The target, a bacterial endonuclease domain-containing protein: MAFLPRNKGQRPHSSQLRNEPTPAERRLWYGFLRTASPRWNRQRIIDSYIVDFFCHKAKLVVELDGSQHYDEHGLIEYDQIRTDYLEALELKVLRFTNEEIEKDFLGVCRRIQMEADQRLEMM

The starting binder, a nanobody: QVQLVESGGGLVRTGGSLRLSCAASGSGLNIVEMKWYRQAPGLQREWIATITFDGDTSYASSVEGRFTGSRENEETVYLYLNNLEPEDTAVYYCEVLLIGRLTSYWGQGTQVTVSS

The two are predicted to dock like this:
Amino acid sequence: MAFLPRNKGQRPHSSQLRNEPTPAERRLWYGFLRTASPRWNRQRIIDSYIVDFFCHKAKLVVELDGSQHYDEHGLIEYDQIRTDYLEALELKVLRFTNEEIEKDFLGVCRRIQMEADQRLEMM
Amino acid sequence: QVQLVESGGGLVRTGGSLRLSCAASGSGLNIVEMKWYRQAPGLQREWIATITFDGDTSYASSVEGRFTGSRENEETVYLYLNNLEPEDTAVYYCEVLLIGRLTSYWGQGTQVTVSS
């Protein structure tokens, strides 16, 4: 019979928040981040937050507007609270719109890699 | 090592149609997207279409409804130009972005000339 989940009582697992990735999320992951150096992870749990993309070595988070956490009432304030929290953990957060992914994908990739490289050089 | 070849340009009358192709060649190509641009004499290069290799297409408003892009296979896209007008006269370029790369590759361009 069916496989049962075993993470009850714990903080949210990334599988609990796993929705179908948006086209922008798929494009950024499969088009760049999956093969990038240093290594990136999708849907990484950091305390009570699940971030879209995370590079551990560079302490760098990338988030896309319009992911499953987006809503109009809490978007700006929620995004700001989320960003403030992650930065208090000494993580840098880069945020991109779906339009940037669609219209300037190469520019997005270059910005991410430049930030990662700069952070590694400062370590 | 990566080469792009555009083809299919030519001289057509107003109202005519052409099919442009962009073919990438090279070892181990993993393509994220191909884009079409055009450049008329004395003007800046203009983006006109994007065809991603996961199925999406998008178009500049100047050509939407008249131009249609499609993927033929893993390394080739087409751009169907319909209802051509003299202002569509330009050199049409293809740009390819490969997975994991921070630069893109360009073809030499194909001339489209629309006469009245």

Numbering runs sequentially along each chain, without an antibody scheme. The site is largely helical, with the target's Arg27 and Gly31 on one stretch, its Phe32 in a loop, and Phe105, Leu106, Cys109, Arg110 and Gln113 on another stretch. The nanobody first meets it through two binding loops, CDR1 and CDR3. Every structure and binding verdict here comes from prediction rather than experiment. Each mutant is compared with the parent sequence, the best design up to that point, and all replacements are in the binder.

## Mutant 1: position 32

Changing valine 32 to phenylalanine in CDR1 gives a better predicted binder. Valine packs against the target's Gly31 and Phe105; the ring keeps both and also reaches Arg27 and Tyr30. Glycine has no side chain, so it probably leaves room that a broad ring can fill. Although the binder's Lys35 now lies near the like-charged target Arg27, this mutant becomes the parent sequence.

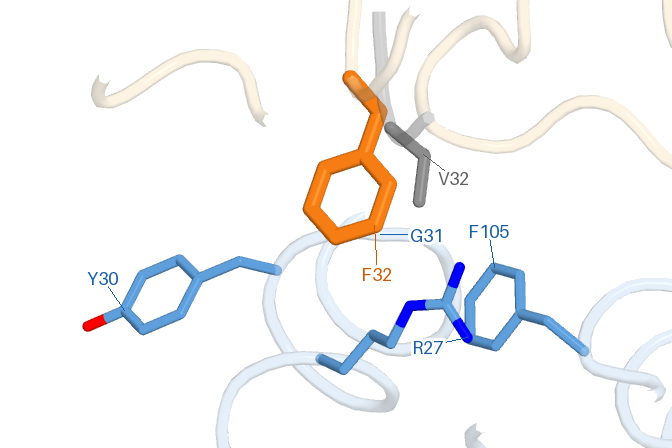
Valine 32 to phenylalanine, old side chain gray and new orange, with target Arg27, Tyr30, Gly31 and Phe105 in blue. These views use one predicted model apiece and draw its polar contacts as dashes; only those that persist from model to model count as bonds in the text.

## Mutant 2: positions 101 and 104

Replacing arginine 101 with methionine and serine 104 with alanine leaves predicted binding about the same. Both CDR3 positions only graze the target's Leu106, before and after, so they appear peripheral. The parent sequence stays.

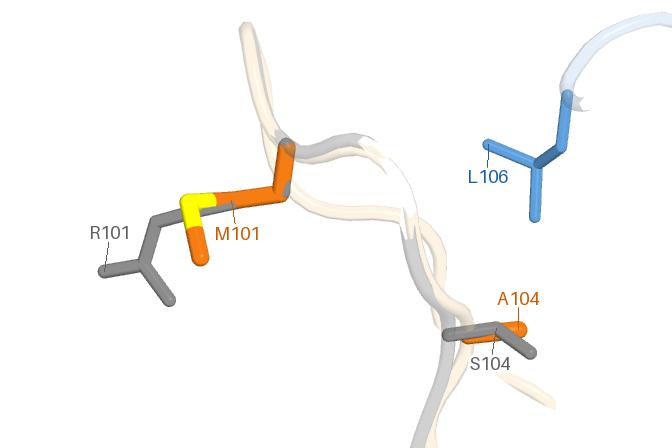
Arginine 101 to methionine and serine 104 to alanine, near target Leu106.

## Mutant 3: position 99

With isoleucine 99 changed to leucine in CDR3, the nanobody is far less likely to bind, by the model. Either isomer rests on the target's Gly31, and the binder's Phe53 even gains packing on target Arg26. The contacts do not explain the loss, though moving the side chain's branch away from the backbone may disturb the loop.

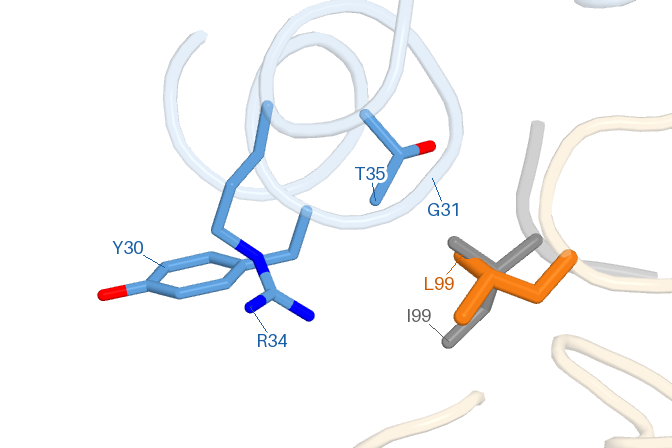
Isoleucine 99 to leucine, with target Tyr30, Gly31, Arg34 and Thr35.

## Mutant 4: positions 32 and 102

Phenylalanine 32 to leucine, together with leucine 102 to tryptophan, makes a much poorer predicted binder. In the parent sequence, Leu102 of CDR3 nestles among the target's Phe32, Cys109, Arg110 and Gln113 and forms a backbone hydrogen bond with Arg110. The mutant cannot be placed reliably on the target. Either the lost CDR1 ring or the added CDR3 bulk could be responsible.

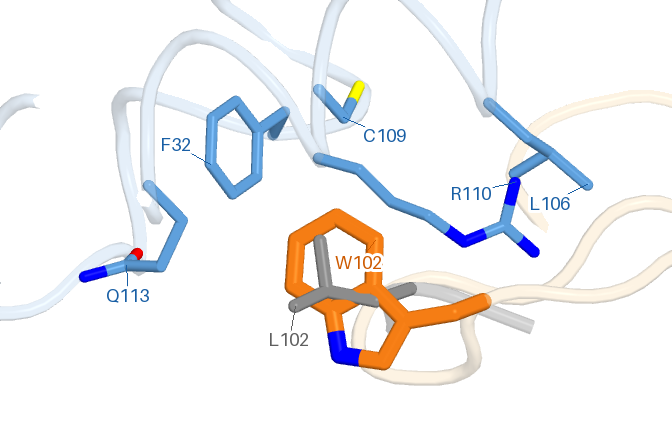
Leucine 102 to tryptophan, among target Phe32, Leu106, Cys109, Arg110 and Gln113.

## Mutant 5: positions 32 and 102

Changing both phenylalanine 32 and leucine 102 to tryptophan yields a far poorer predicted binder. No dependable complex emerges, even with position 32 still aromatic. Tryptophan may be too large for the space at 102, but neither mutant tests it alone.

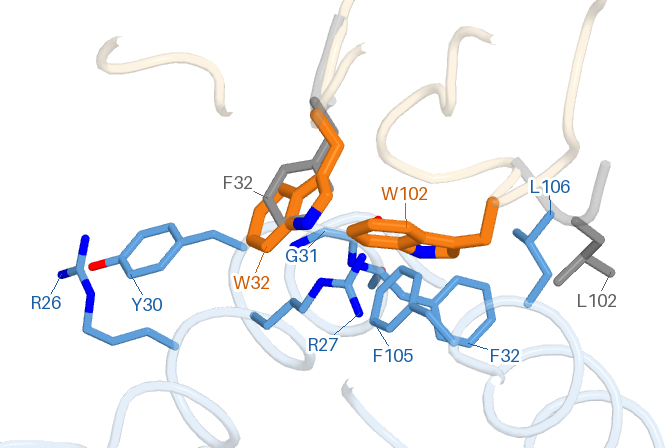
Phenylalanine 32 and leucine 102 to tryptophan, overlaid on the parent's pose, with target residues including Tyr30, Gly31 and Phe105.

## Mutant 6: positions 99 and 102

The mutant carrying isoleucine 99 to aspartate and leucine 102 to phenylalanine is much less likely to bind, by the model. Its position on the target is uncertain. Aspartate brings a charge where hydrocarbon lay against the target's Gly31, which could be costly to bury, but its effect cannot be separated from that of the new ring.

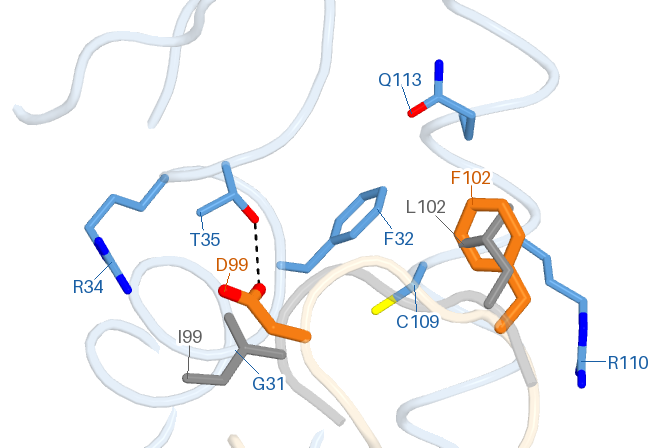
Isoleucine 99 to aspartate and leucine 102 to phenylalanine, with target residues including Gly31, Phe32 and Arg110.

## Mutant 7: positions 97 and 99

Two CDR3 replacements, leucine 97 to isoleucine and isoleucine 99 to valine, produce a better predicted binder. In the parent sequence, Leu97 packs only on the target's Leu106; isoleucine covers Phe105 as well. The smaller Val99 just brushes the target's Tyr30, Gly31 and Thr35. Elsewhere, the binder's Phe53 settles on target Arg26, and its Lys35 no longer sits close to target Arg27. Fuller nonpolar packing and less repulsion plausibly help, though neither replacement can take sole credit. Both pass into the new parent sequence.

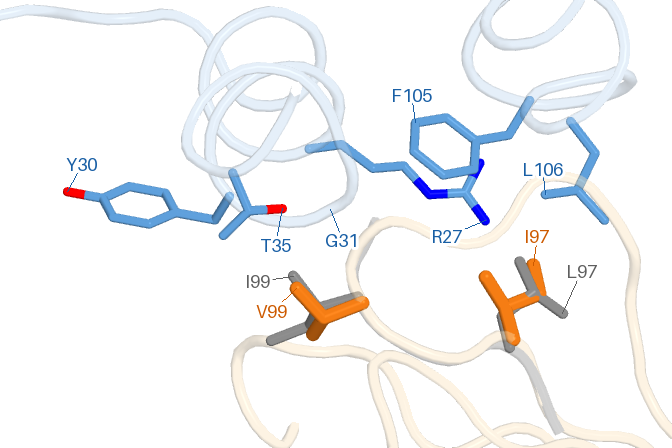
Leucine 97 to isoleucine and isoleucine 99 to valine, with target residues including Gly31, Phe105 and Leu106.

## Mutant 8: positions 53 and 100

Phenylalanine 53 to tyrosine with glycine 100 to alanine gives a much poorer predicted binder. In the parent sequence, Phe53 of CDR2 lies against the target's Arg26 and Arg27, while Gly100 of CDR3 hydrogen-bonds to target Gly31, backbone to backbone. Neither new residue holds a stable contact, and the nanobody shifts. Its Val99 gains the target's Phe32 and Phe105, but its Phe32 leaves Tyr30, its Ile97 leaves Phe105, and its Asp54 loses a salt bridge to Arg26.

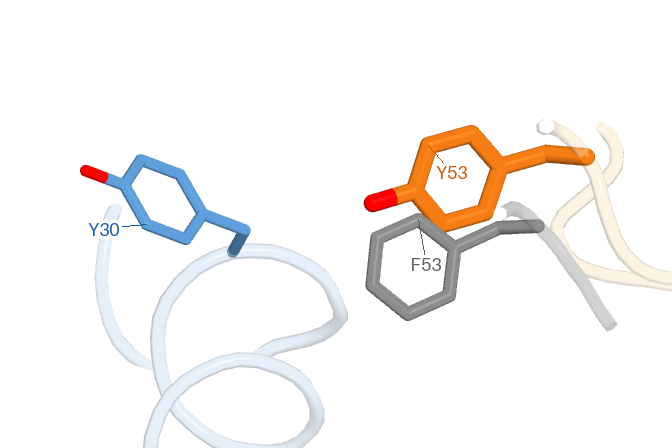
Phenylalanine 53 to tyrosine near target Tyr30, with the parent overlaid on the mutant's pose.

## Mutant 9: positions 54 and 98

After aspartate 54 is changed to isoleucine and leucine 98 to phenylalanine, the model finds binding far less likely. It offers no trustworthy arrangement of the complex. Isoleucine cannot form Asp54's salt bridge with the target's Arg26, a plausible cause, although enlarging Leu98, which only skims target Gly31, may also matter.

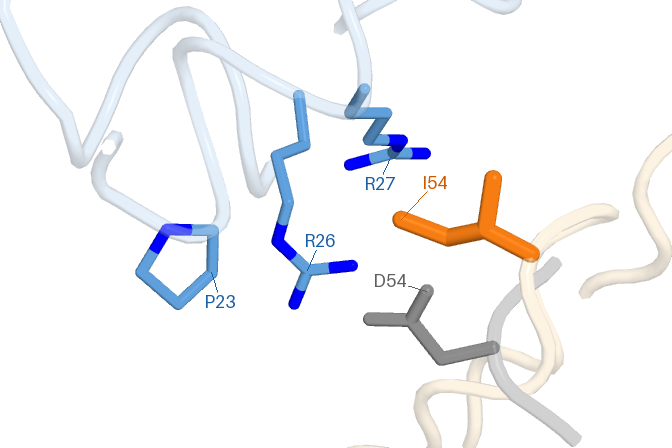
Aspartate 54 to isoleucine, with target Pro23, Arg26 and Arg27.

## Mutant 10: position 29

Leucine 29 to serine makes little difference to predicted binding. Neither side chain at this CDR1 position keeps contact with the target, which probably explains the tolerance. The replacement is not carried forward.

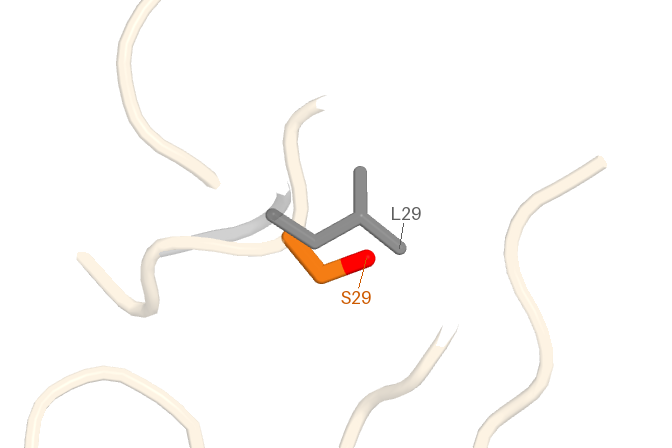
Leucine 29 to serine, with no target residue near enough to draw.

## Mutant 11: position 32

Changing phenylalanine 32 to tyrosine makes the nanobody a far poorer predicted binder. Tyrosine still packs on the target's Arg27, Gly31 and Phe105 and adds a hydrogen bond to the Arg27 backbone, but it loses Tyr30. The bond apparently fails to repay the altered fit or the cost of stripping water from a hydroxyl.

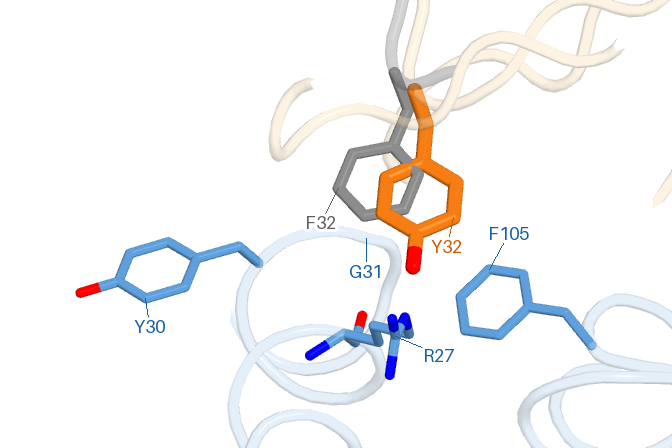
Phenylalanine 32 to tyrosine, among target Arg27, Tyr30, Gly31 and Phe105.

## Mutant 12: positions 32 and 33

Phenylalanine 32 to serine plus glutamate 33 to histidine leaves the design much less likely to bind, by the model. No convincing pose remains. Serine is too small to reproduce the ring's packing, and histidine lacks the negative charge with which Glu33 forms a salt bridge to the target's Arg27. Either loss could suffice.

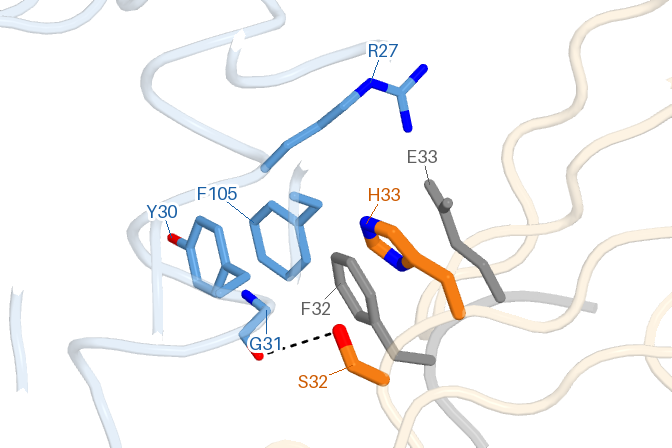
Phenylalanine 32 to serine and glutamate 33 to histidine, with target Arg27, Tyr30, Gly31 and Phe105.

## Mutant 13: position 101

With arginine 101 changed to lysine, the mutant is about as good a predicted binder as the parent sequence, which is retained. Both residues make only glancing contact with the target's Leu106. Methionine was tolerated too, so charge seems unimportant here.

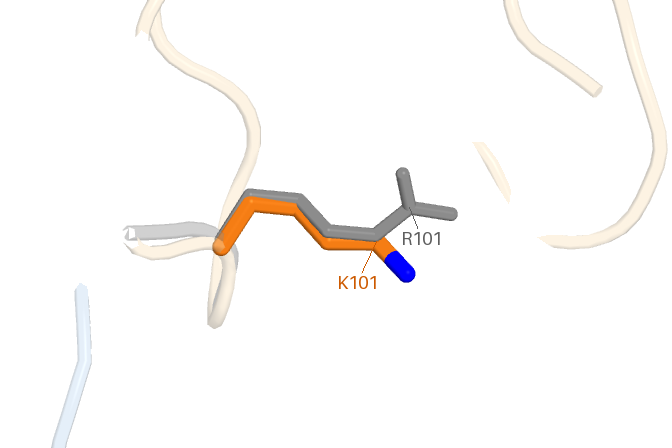
Arginine 101 to lysine, with no target residue near enough to draw.

## Mutant 14: positions 97 and 100

Isoleucine 97 to serine and glycine 100 to arginine together make a far poorer predicted binder. The model cannot dock it with confidence. Serine offers little to the target's greasy Phe105 and Leu106, while arginine adds bulk and charge where the two backbones meet at target Gly31. Their separate costs are unknown.

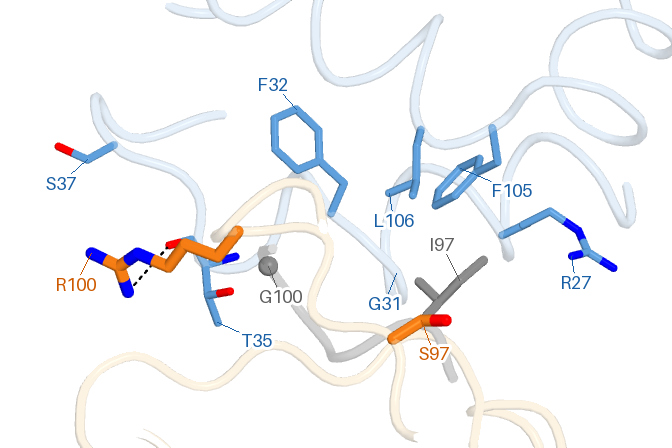
Isoleucine 97 to serine and glycine 100 to arginine, with target residues including Gly31, Phe105 and Leu106.

## Mutant 15: positions 53 and 97

By the model, a mutant with phenylalanine 53 to glutamine and isoleucine 97 to methionine is less likely to bind. Gln53 lets go of the target's Arg26 and Arg27, and Met97 keeps Leu106 but not Phe105. The binder's Asp54 also loses its salt bridge, and its Lys35 again nears target Arg27. Both loops thus make fewer favorable contacts.

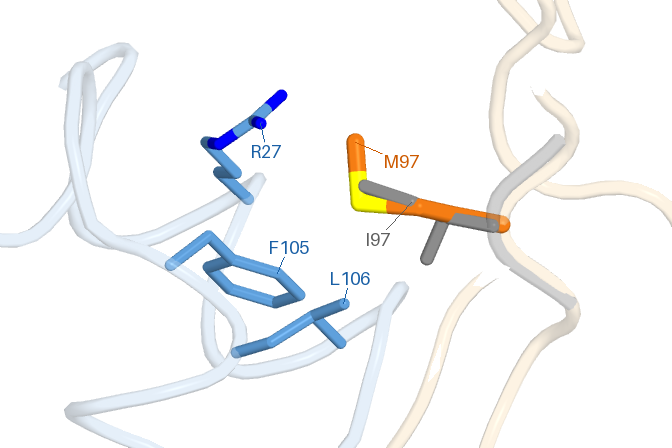
Isoleucine 97 to methionine, with target Arg27, Phe105 and Leu106.

## Mutant 16: positions 53 and 102

Combining phenylalanine 53 to glutamate with leucine 102 to phenylalanine gives a much poorer predicted binder. Despite its complementary charge, Glu53 does not pair with the target's arginines and merely grazes Tyr30. Phe102 preserves leucine's contacts, including the backbone hydrogen bond, while the binder's Ile97 slips off target Phe105. This points toward position 53 without clearing 102.

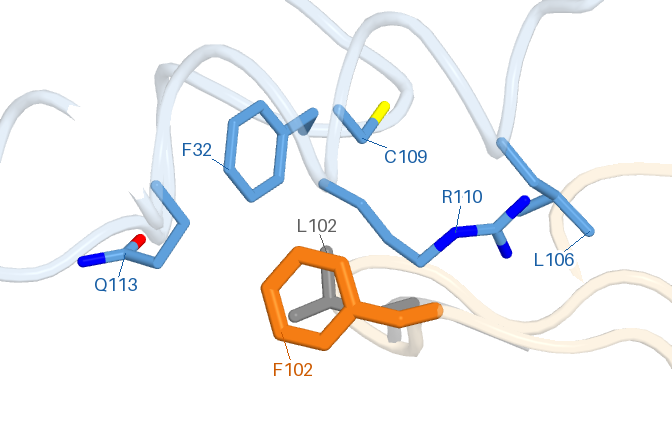
Leucine 102 to phenylalanine, among target Phe32, Leu106, Cys109, Arg110 and Gln113.

## Mutant 17: position 103

Threonine 103 to tryptophan in CDR3 leaves the predicted likelihood of binding essentially unchanged. Threonine lightly touches the target's Leu106 and Arg110, whereas tryptophan packs against Arg110. There is evidently room for bulk but no clear reward, and the parent sequence stands.

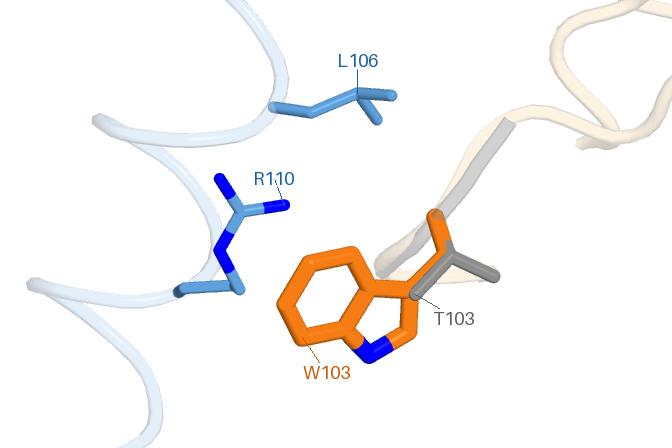
Threonine 103 to tryptophan, beside target Leu106 and Arg110.

## Mutant 18: positions 100 and 103

Changing glycine 100 to tryptophan and threonine 103 to methionine makes binding far less likely, by the model. No reliable complex forms. Since position 103 accepts even tryptophan, suspicion falls on 100, where a side chain may obstruct the close approach to the target's Gly31 or disfavor a bend that glycine allows.

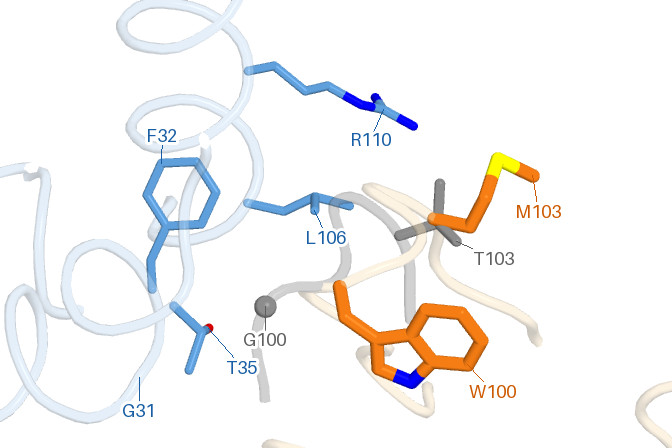
Glycine 100 to tryptophan and threonine 103 to methionine, with target residues including Gly31, Leu106 and Arg110.

## Mutant 19: position 53

Phenylalanine 53 to leucine results in a poorer predicted binder. Leucine has no lasting target contact, the binder's Asp54 parts from target Arg26, and its Lys35 comes close to target Arg27. Being nonpolar is apparently not enough: a flat ring probably suits the arginines better and helps position the neighboring salt bridge.

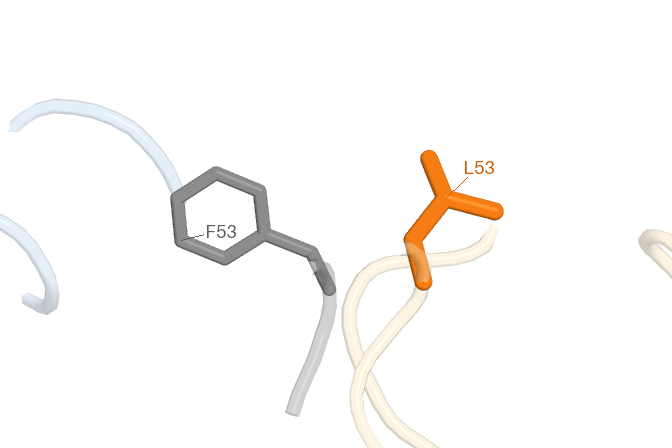
Phenylalanine 53 to leucine, with the parent overlaid on the mutant's pose and no target residue near enough to draw.

## The complex as a whole

The best design is mutant 7, which carries valine 32 to phenylalanine, leucine 97 to isoleucine and isoleucine 99 to valine. It is a far better predicted binder than the starting nanobody, although its modelled interface is only moderately certain.

Its sequence: QVQLVESGGGLVRTGGSLRLSCAASGSGLNIFEMKWYRQAPGLQREWIATITFDGDTSYASSVEGRFTGSRENEETVYLYLNNLEPEDTAVYYCEVILVGRLTSYWGQGTQVTVSS

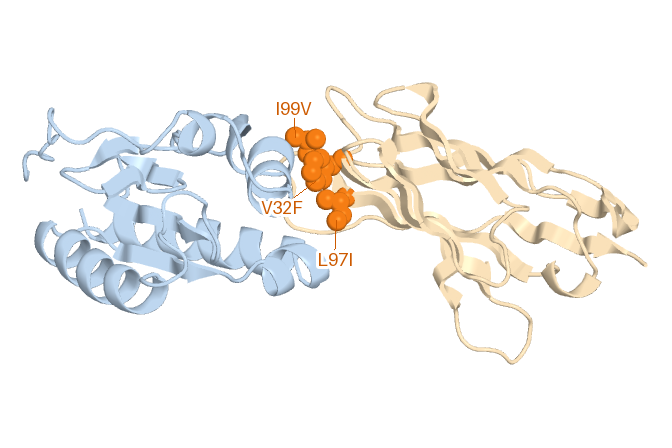
The final complex, target pale blue and binder pale orange, with side chains that differ from the start as orange spheres.

The predictions favor a nonpolar core flanked by charge pairs. The binder's position 32 wants phenylalanine against the target's Arg27, Tyr30, Gly31 and Phe105. Isoleucine 97, across target Phe105 and Leu106, does well in partnership with a small valine 99. Phenylalanine 53 suits the target's Arg26 and Arg27, with the binder's acidic Asp54 and Glu33 pairing with them respectively. Glycine 100 and leucine 102 supply backbone hydrogen bonds and are best kept, although neither is tested alone. Positions 29, 101, 103 and 104 tolerate the replacements tried, without gain. The predictions argue against tyrosine at 32, leucine at 53 or 99, and combinations that remove the acidic partners or add bulk at 100 or 102.